Scientist: The surface this nanobody covers runs from the target's N-terminal loop along a short strand, spreading onto neighbouring strands and loops and touching a helix. The target is a bacterial DUF971 domain-containing protein.

Target sequence: MVTLPTGFELAPQARELILTWTDGEVTRHDYTELRRLCPCANCEIERDKVRQSMGLRIISGTRPHPAAPLLLKVEPVGRYALRFEWEDGHSAGIYPFAFLREHRLE

Starting nanobody: EVQLVESGGGLVQPGGSLRLSCAASDYVSSLYFIGWYRQAPGKGREFVAAIWLGGFLLYADSVKGRFTISRDNSKNTVYLQMNSLRAEDTAVYYCAANESFNRLGLYWGQGTQVTVSS

Predicted starting complex, target first:
């Protein structure tokens, strides 16, 4: 059976999205990780550029990390995914439900 | 806040049918989620069927083809038509709802007993 979200809550002070599901599970998702893992085409391209330049990149771990943008809107897309709208104006990401259940805080 | 009242439970023979009703205090057509869970003795609550996003019908695999969820907006009521009932369908059936995706948790009715026994 497909497990679907029954509700959500935004916790902006903790920068977490909380989802409840038809099977009774509760999942928590960090805004930084959700934004980093955005599955839209432009975000995939940018991640690929970073991977391809890795031999000369010395930025991991020592560069400044800007605060993750706030998550402003969450809406279902069909029967399979959620779309997020972010404070930085980004809204192209469509996150399948299975992806969200896999990429949750422990 | 959504108040939910179930009715229609009872004793039925295997192979029989029952129709459960869930009367809601909010318009059922405006609820983000409304549906049915059941709890057999010594087990946790399990999902049975629901209307999600005001229109998508969802069923647990164990009840597909036998149970049908529907709503009657004029009576503000959701129904669970249960056909071909089996002993393993014996449980307390709970109506559950969430009025808005923007909140956690479900509102619950008090439950109605369904017993399938010869």

How should I read the results?

Colleague: All structures and changes in binding here are predictions, and none is a measurement. Each step is compared with the parent, the best design so far. Numbering is sequential along each chain, with no antibody scheme.

Scientist: What does F33->H do in the binder's CDR1?

Colleague: Predicted binding is greatly reduced. F33 rests against target T6 and T22, whereas the histidine variant yields no reliable pose. A smaller, more polar ring may be a poor cover for the threonines' methyl groups.

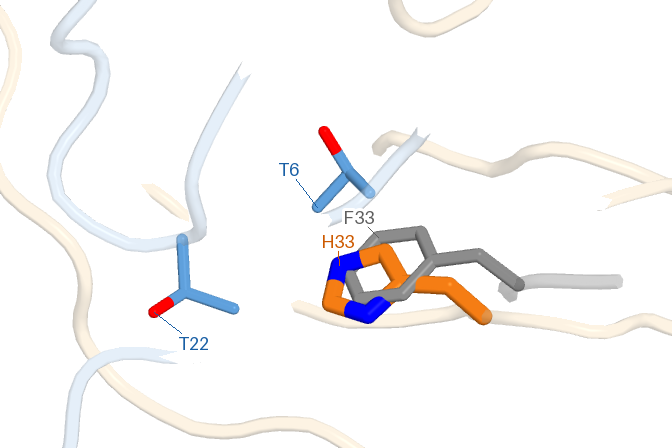
F33->H beside target T6 and T22, with the old side chain gray, the new one orange and target residues blue. Throughout, dashed lines are the polar contacts of just the one model drawn; the text counts only contacts that most of the models share.

Scientist: And F101->M, in CDR3?

Colleague: It outperforms the parent in silico and is carried forward. F101 touches target P5, G7, F8, V74, P76 and L82, and shares a backbone hydrogen bond with F8. Methionine gives up G7 and V74 but keeps the rest, while binder Y32 gains contact with P5. A flexible chain may settle into this hydrophobic patch more comfortably than a rigid ring.

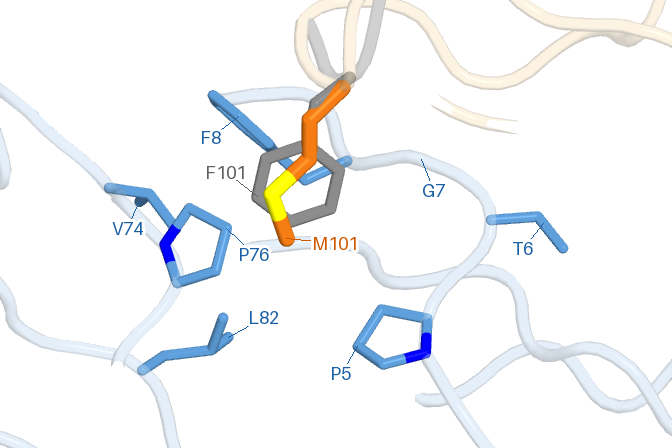
F101->M among target P5, G7, F8, V74, P76 and L82.

Scientist: What about methionine at position 33, F33->M?

Colleague: That is predicted to be very damaging. It keeps target T6 but loses T22, although binder M101 picks up G7. Being nonpolar seems insufficient here; the ring's breadth probably lets it span both threonines.

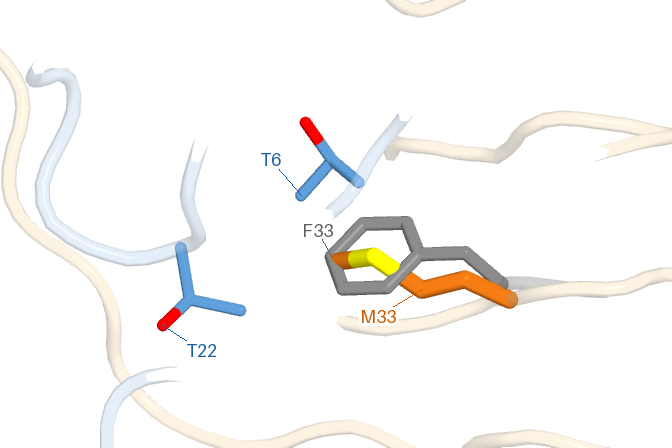
F33->M with target T6 and T22.

Scientist: How does R103->L fare in CDR3?

Colleague: It underperforms badly in silico. R103 makes a backbone-to-backbone hydrogen bond with target F8, while leucine only grazes T6, G7 and F8. Any side chain could in principle leave that bond intact, so leucine may be shifting the loop.

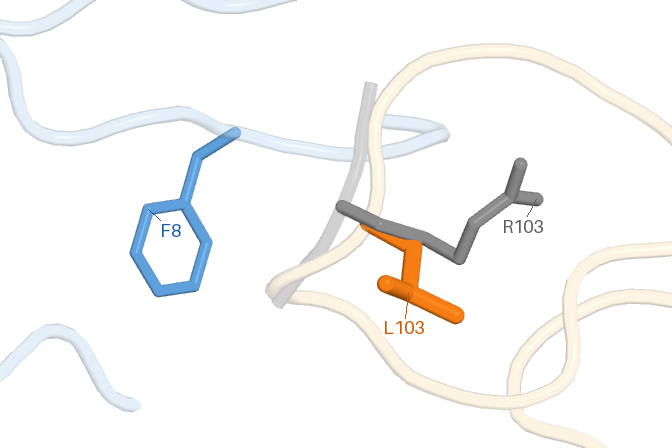
R103->L near target F8.

Scientist: Next door, what does L104->F do?

Colleague: It is expected to hurt. L104 lies against target F8, E9, I18 and T20, with a backbone hydrogen bond to T20. Phenylalanine reaches V26 but loses F8 and that bond, suggesting it is too bulky to sit in the same place.

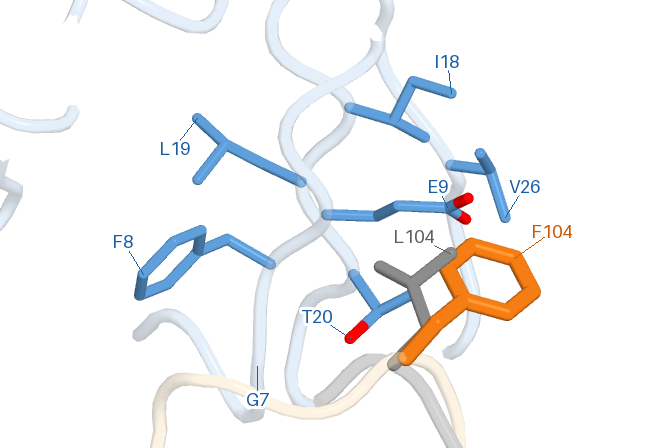
L104->F with target F8, E9, I18, T20 and V26.

Scientist: And removing the side chain, with L104->G?

Colleague: Predicted binding is sharply reduced. Glycine forms a backbone hydrogen bond with target F8, but all of leucine's packing and the T20 bond disappear, and binder D61 loses its packing against M1. The strand surface apparently needs covering, and glycine may also loosen the loop.

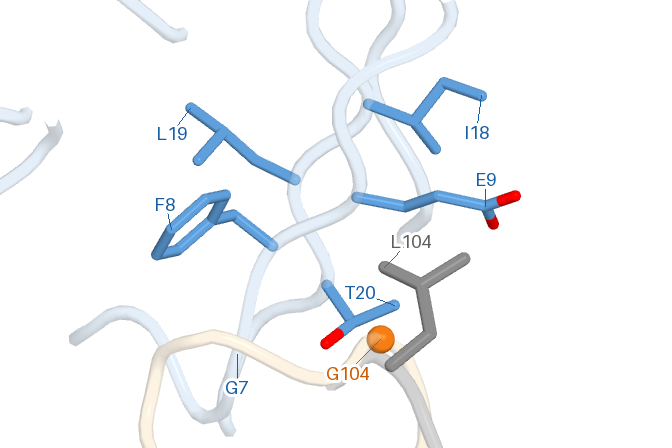
L104->G with target F8, E9, I18 and T20.

Scientist: What about L104->Q?

Colleague: This substitution is predicted to be highly damaging. Glutamine retains the packing and hydrogen bond at target T20, but no longer rests on F8, E9 or I18. It gains a backbone bond to F8 as binder R103 loses its own. Taken together, these variants suggest that the site prefers a medium-sized nonpolar side chain.

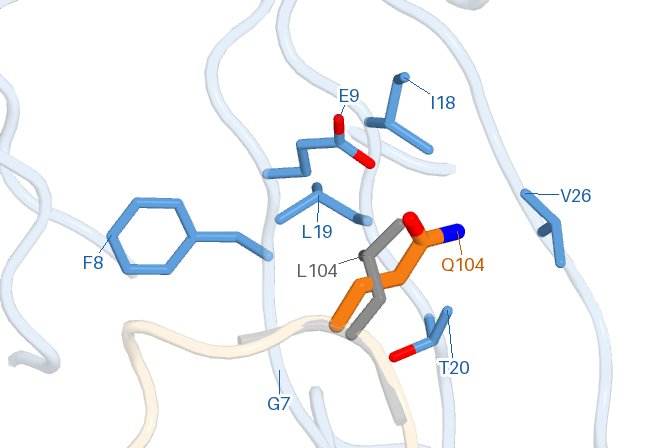
L104->Q with target F8, E9, I18 and T20.

Scientist: Over in CDR2, how does F56->L compare?

Colleague: It underperforms the parent in silico. Both side chains lie against target R79; elsewhere, binder M101 gains G7 and D61 loses its packing on M1. An aromatic face can interact favorably with arginine's flat, charged end, which could be what leucine lacks.

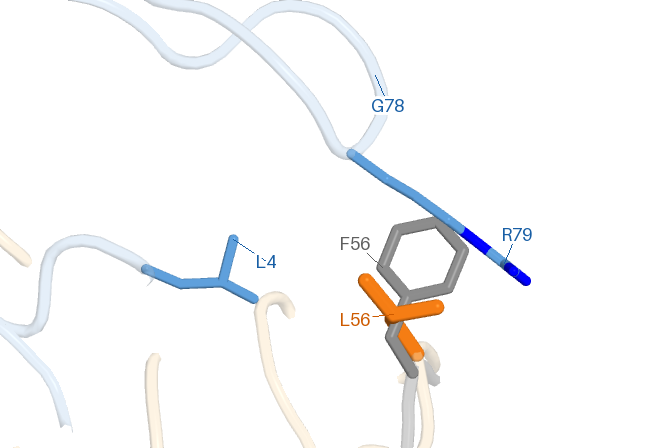
F56->L near target L4, G78 and R79.

Scientist: What happens with W52->Y and L53->E together, also in CDR2?

Colleague: Predicted binding is essentially unchanged, so the parent stays. W52 touches target L4, P5, P76, R79 and F97 and hydrogen-bonds to the P5 backbone. Tyrosine keeps only L4 and that bond. L53 touches P76, but glutamate finds no lasting partner. Binder F56 gains L4, while Y32, F33 and M101 lose P5, T22 and L82, respectively. The contacts don't explain why so much loss is tolerated, and the two effects can't be separated.

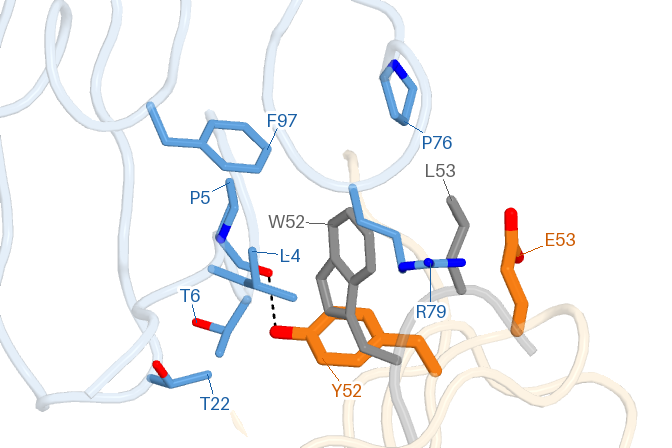
W52->Y and L53->E with target L4, P5, P76, R79 and F97.

Scientist: Back in CDR3, what does N102->E do?

Colleague: It is predicted to be advantageous, and it joins M101 in the parent. Asparagine and glutamate both lean on target F8, so the contacts offer no explanation. The extra length or negative charge might matter, but no salt bridge to the target appears.

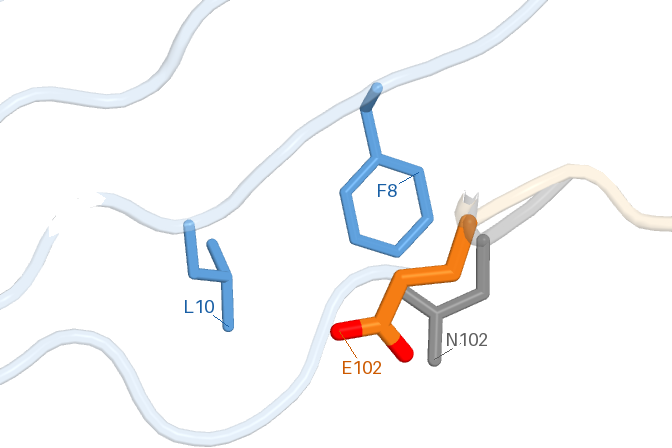
N102->E beside target F8 and L10.

Scientist: How about F33->N?

Colleague: It is expected to hurt severely. In place of F33's contacts with target T6 and T22, there is no dependable bound arrangement. Histidine, methionine and asparagine all fall well short, which points to a need for a broad, nonpolar ring.

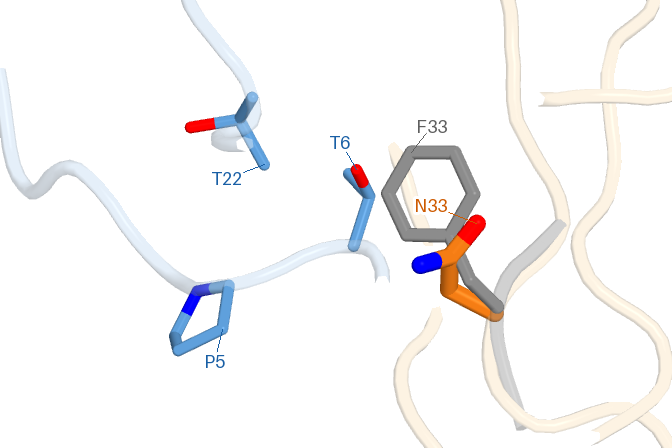
F33->N, with the variant laid onto the earlier design's pose, near target P5, T6 and T22.

Scientist: And E102->L combined with L106->P, both in CDR3?

Colleague: The pair heavily underperforms in silico. In the parent, E102 touches target F8 and L106 just brushes T6; the variant cannot be placed with confidence. Proline restricts the backbone and removes its amide hydrogen, so it could distort the loop, but the leucine could also be responsible.

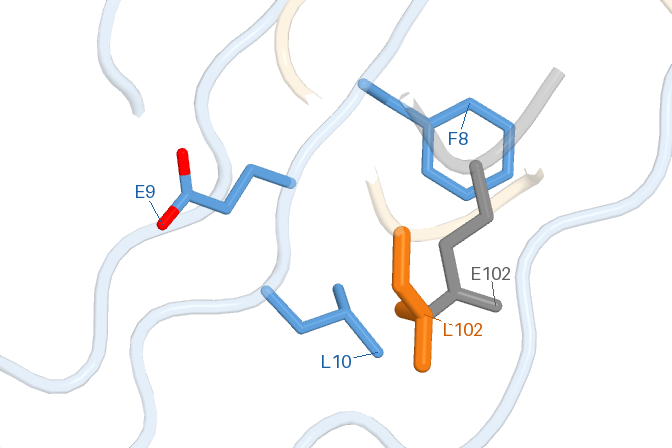
E102->L near target F8, E9 and L10.

Scientist: What does Y32->G do in CDR1?

Colleague: Predicted binding is reduced. Y32 hydrogen-bonds to the backbone of target P5 and lies against P5 and T6, while glycine makes no persistent contact. Binder Y37 gains packing on T22, M101 trades P76 for T6, and L104 loses its T20 bond. The cost could come from the missing tyrosine contacts or from a more flexible loop.

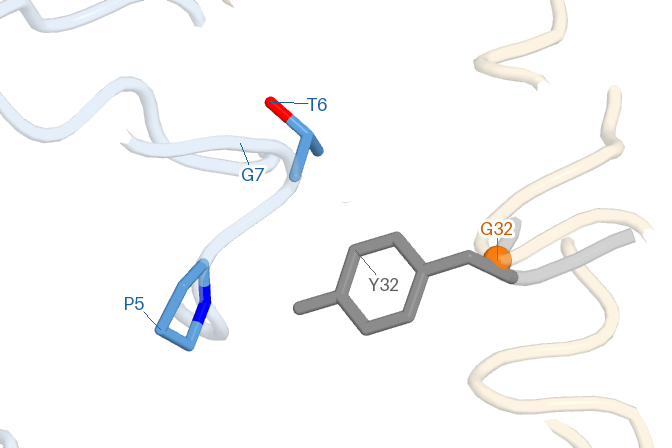
Y32->G with target P5, T6 and G7.

Scientist: What about R103->M?

Colleague: It is predicted to be damaging. The backbone bond to target F8 survives, though binder W52 loses its packing on P5. Since leucine and methionine both fall short, arginine's charge or its influence on loop shape may matter in ways the contacts don't show.

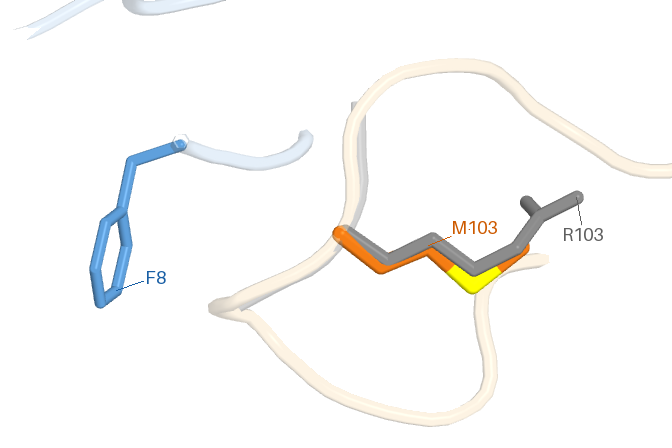
R103->M near target F8.

Scientist: And N98->H, in CDR3?

Colleague: Predicted binding is much reduced. N98 hydrogen-bonds to the backbone of target T6, and with histidine no trustworthy pose emerges. Such bonds depend on distance and angle, so the bulkier ring probably cannot stand in for the compact amide.

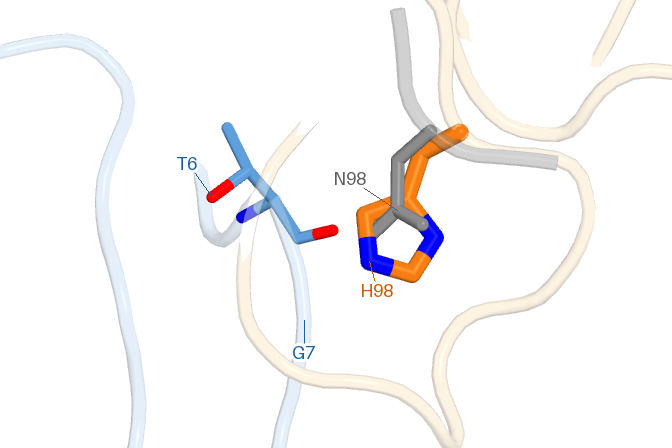
N98->H beside target T6 and G7.

Scientist: How do Y32->S in CDR1 and L58->A in CDR2 fare together?

Colleague: Predicted binding is improved, and both are kept. Serine gives up tyrosine's contacts with target P5 and T6 and forms no stable replacement. Position 58 switches from target L4 to V2, and binder Y37 gains packing on T22. Smaller side chains may let the surfaces settle differently, but neither substitution can be credited alone. Evidently the tyrosine is dispensable in this combination, even though glycine there is predicted to hurt.

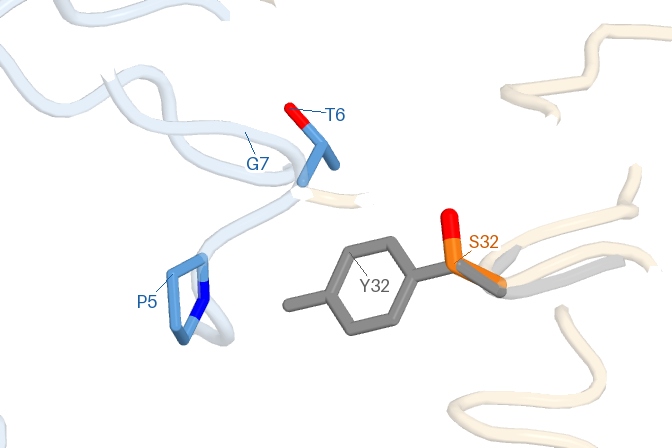
Y32->S with target P5, T6 and G7.

Scientist: Which design comes out best overall?

Colleague: The one carrying Y32->S, L58->A, F101->M and N102->E. It far outperforms the starting nanobody in silico, and its interface is modelled with confidence.

Final nanobody: EVQLVESGGGLVQPGGSLRLSCAASDYVSSLSFIGWYRQAPGKGREFVAAIWLGGFLAYADSVKGRFTISRDNSKNTVYLQMNSLRAEDTAVYYCAANESMERLGLYWGQGTQVTVSS

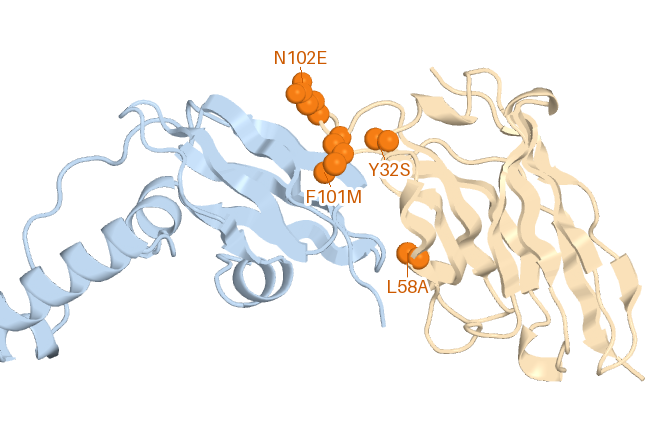
The whole final complex, with the target pale blue, the binder pale orange and side chains that differ from the start as orange spheres.

Scientist: So what does this target want from a binder?

Colleague: The predictions favor hydrogen bonds to its backbone, surrounded by well-fitted nonpolar side chains. In CDR3, that means compact N98 bonding to target T6, flexible M101 against P5, F8 and P76, and L104 covering F8, E9, I18 and T20. Glutamate is preferred over asparagine at 102, and arginine over leucine or methionine at 103, for reasons that remain unclear.

Elsewhere, they favor binder F33 across target T6 and T22, and aromatic F56 against R79. W52 makes broad contact, yet tyrosine is tolerated there alongside E53, and small residues at 32 and 58 are favored as a pair. Framework Y37 and D61 bond to the backbones of target T22 and M1, though neither is varied.

The predictions argue against smaller or more polar replacements at 33, histidine at 98, a bulky, polar or absent side chain at 104, leucine at 56, glycine at 32, and L102 paired with P106.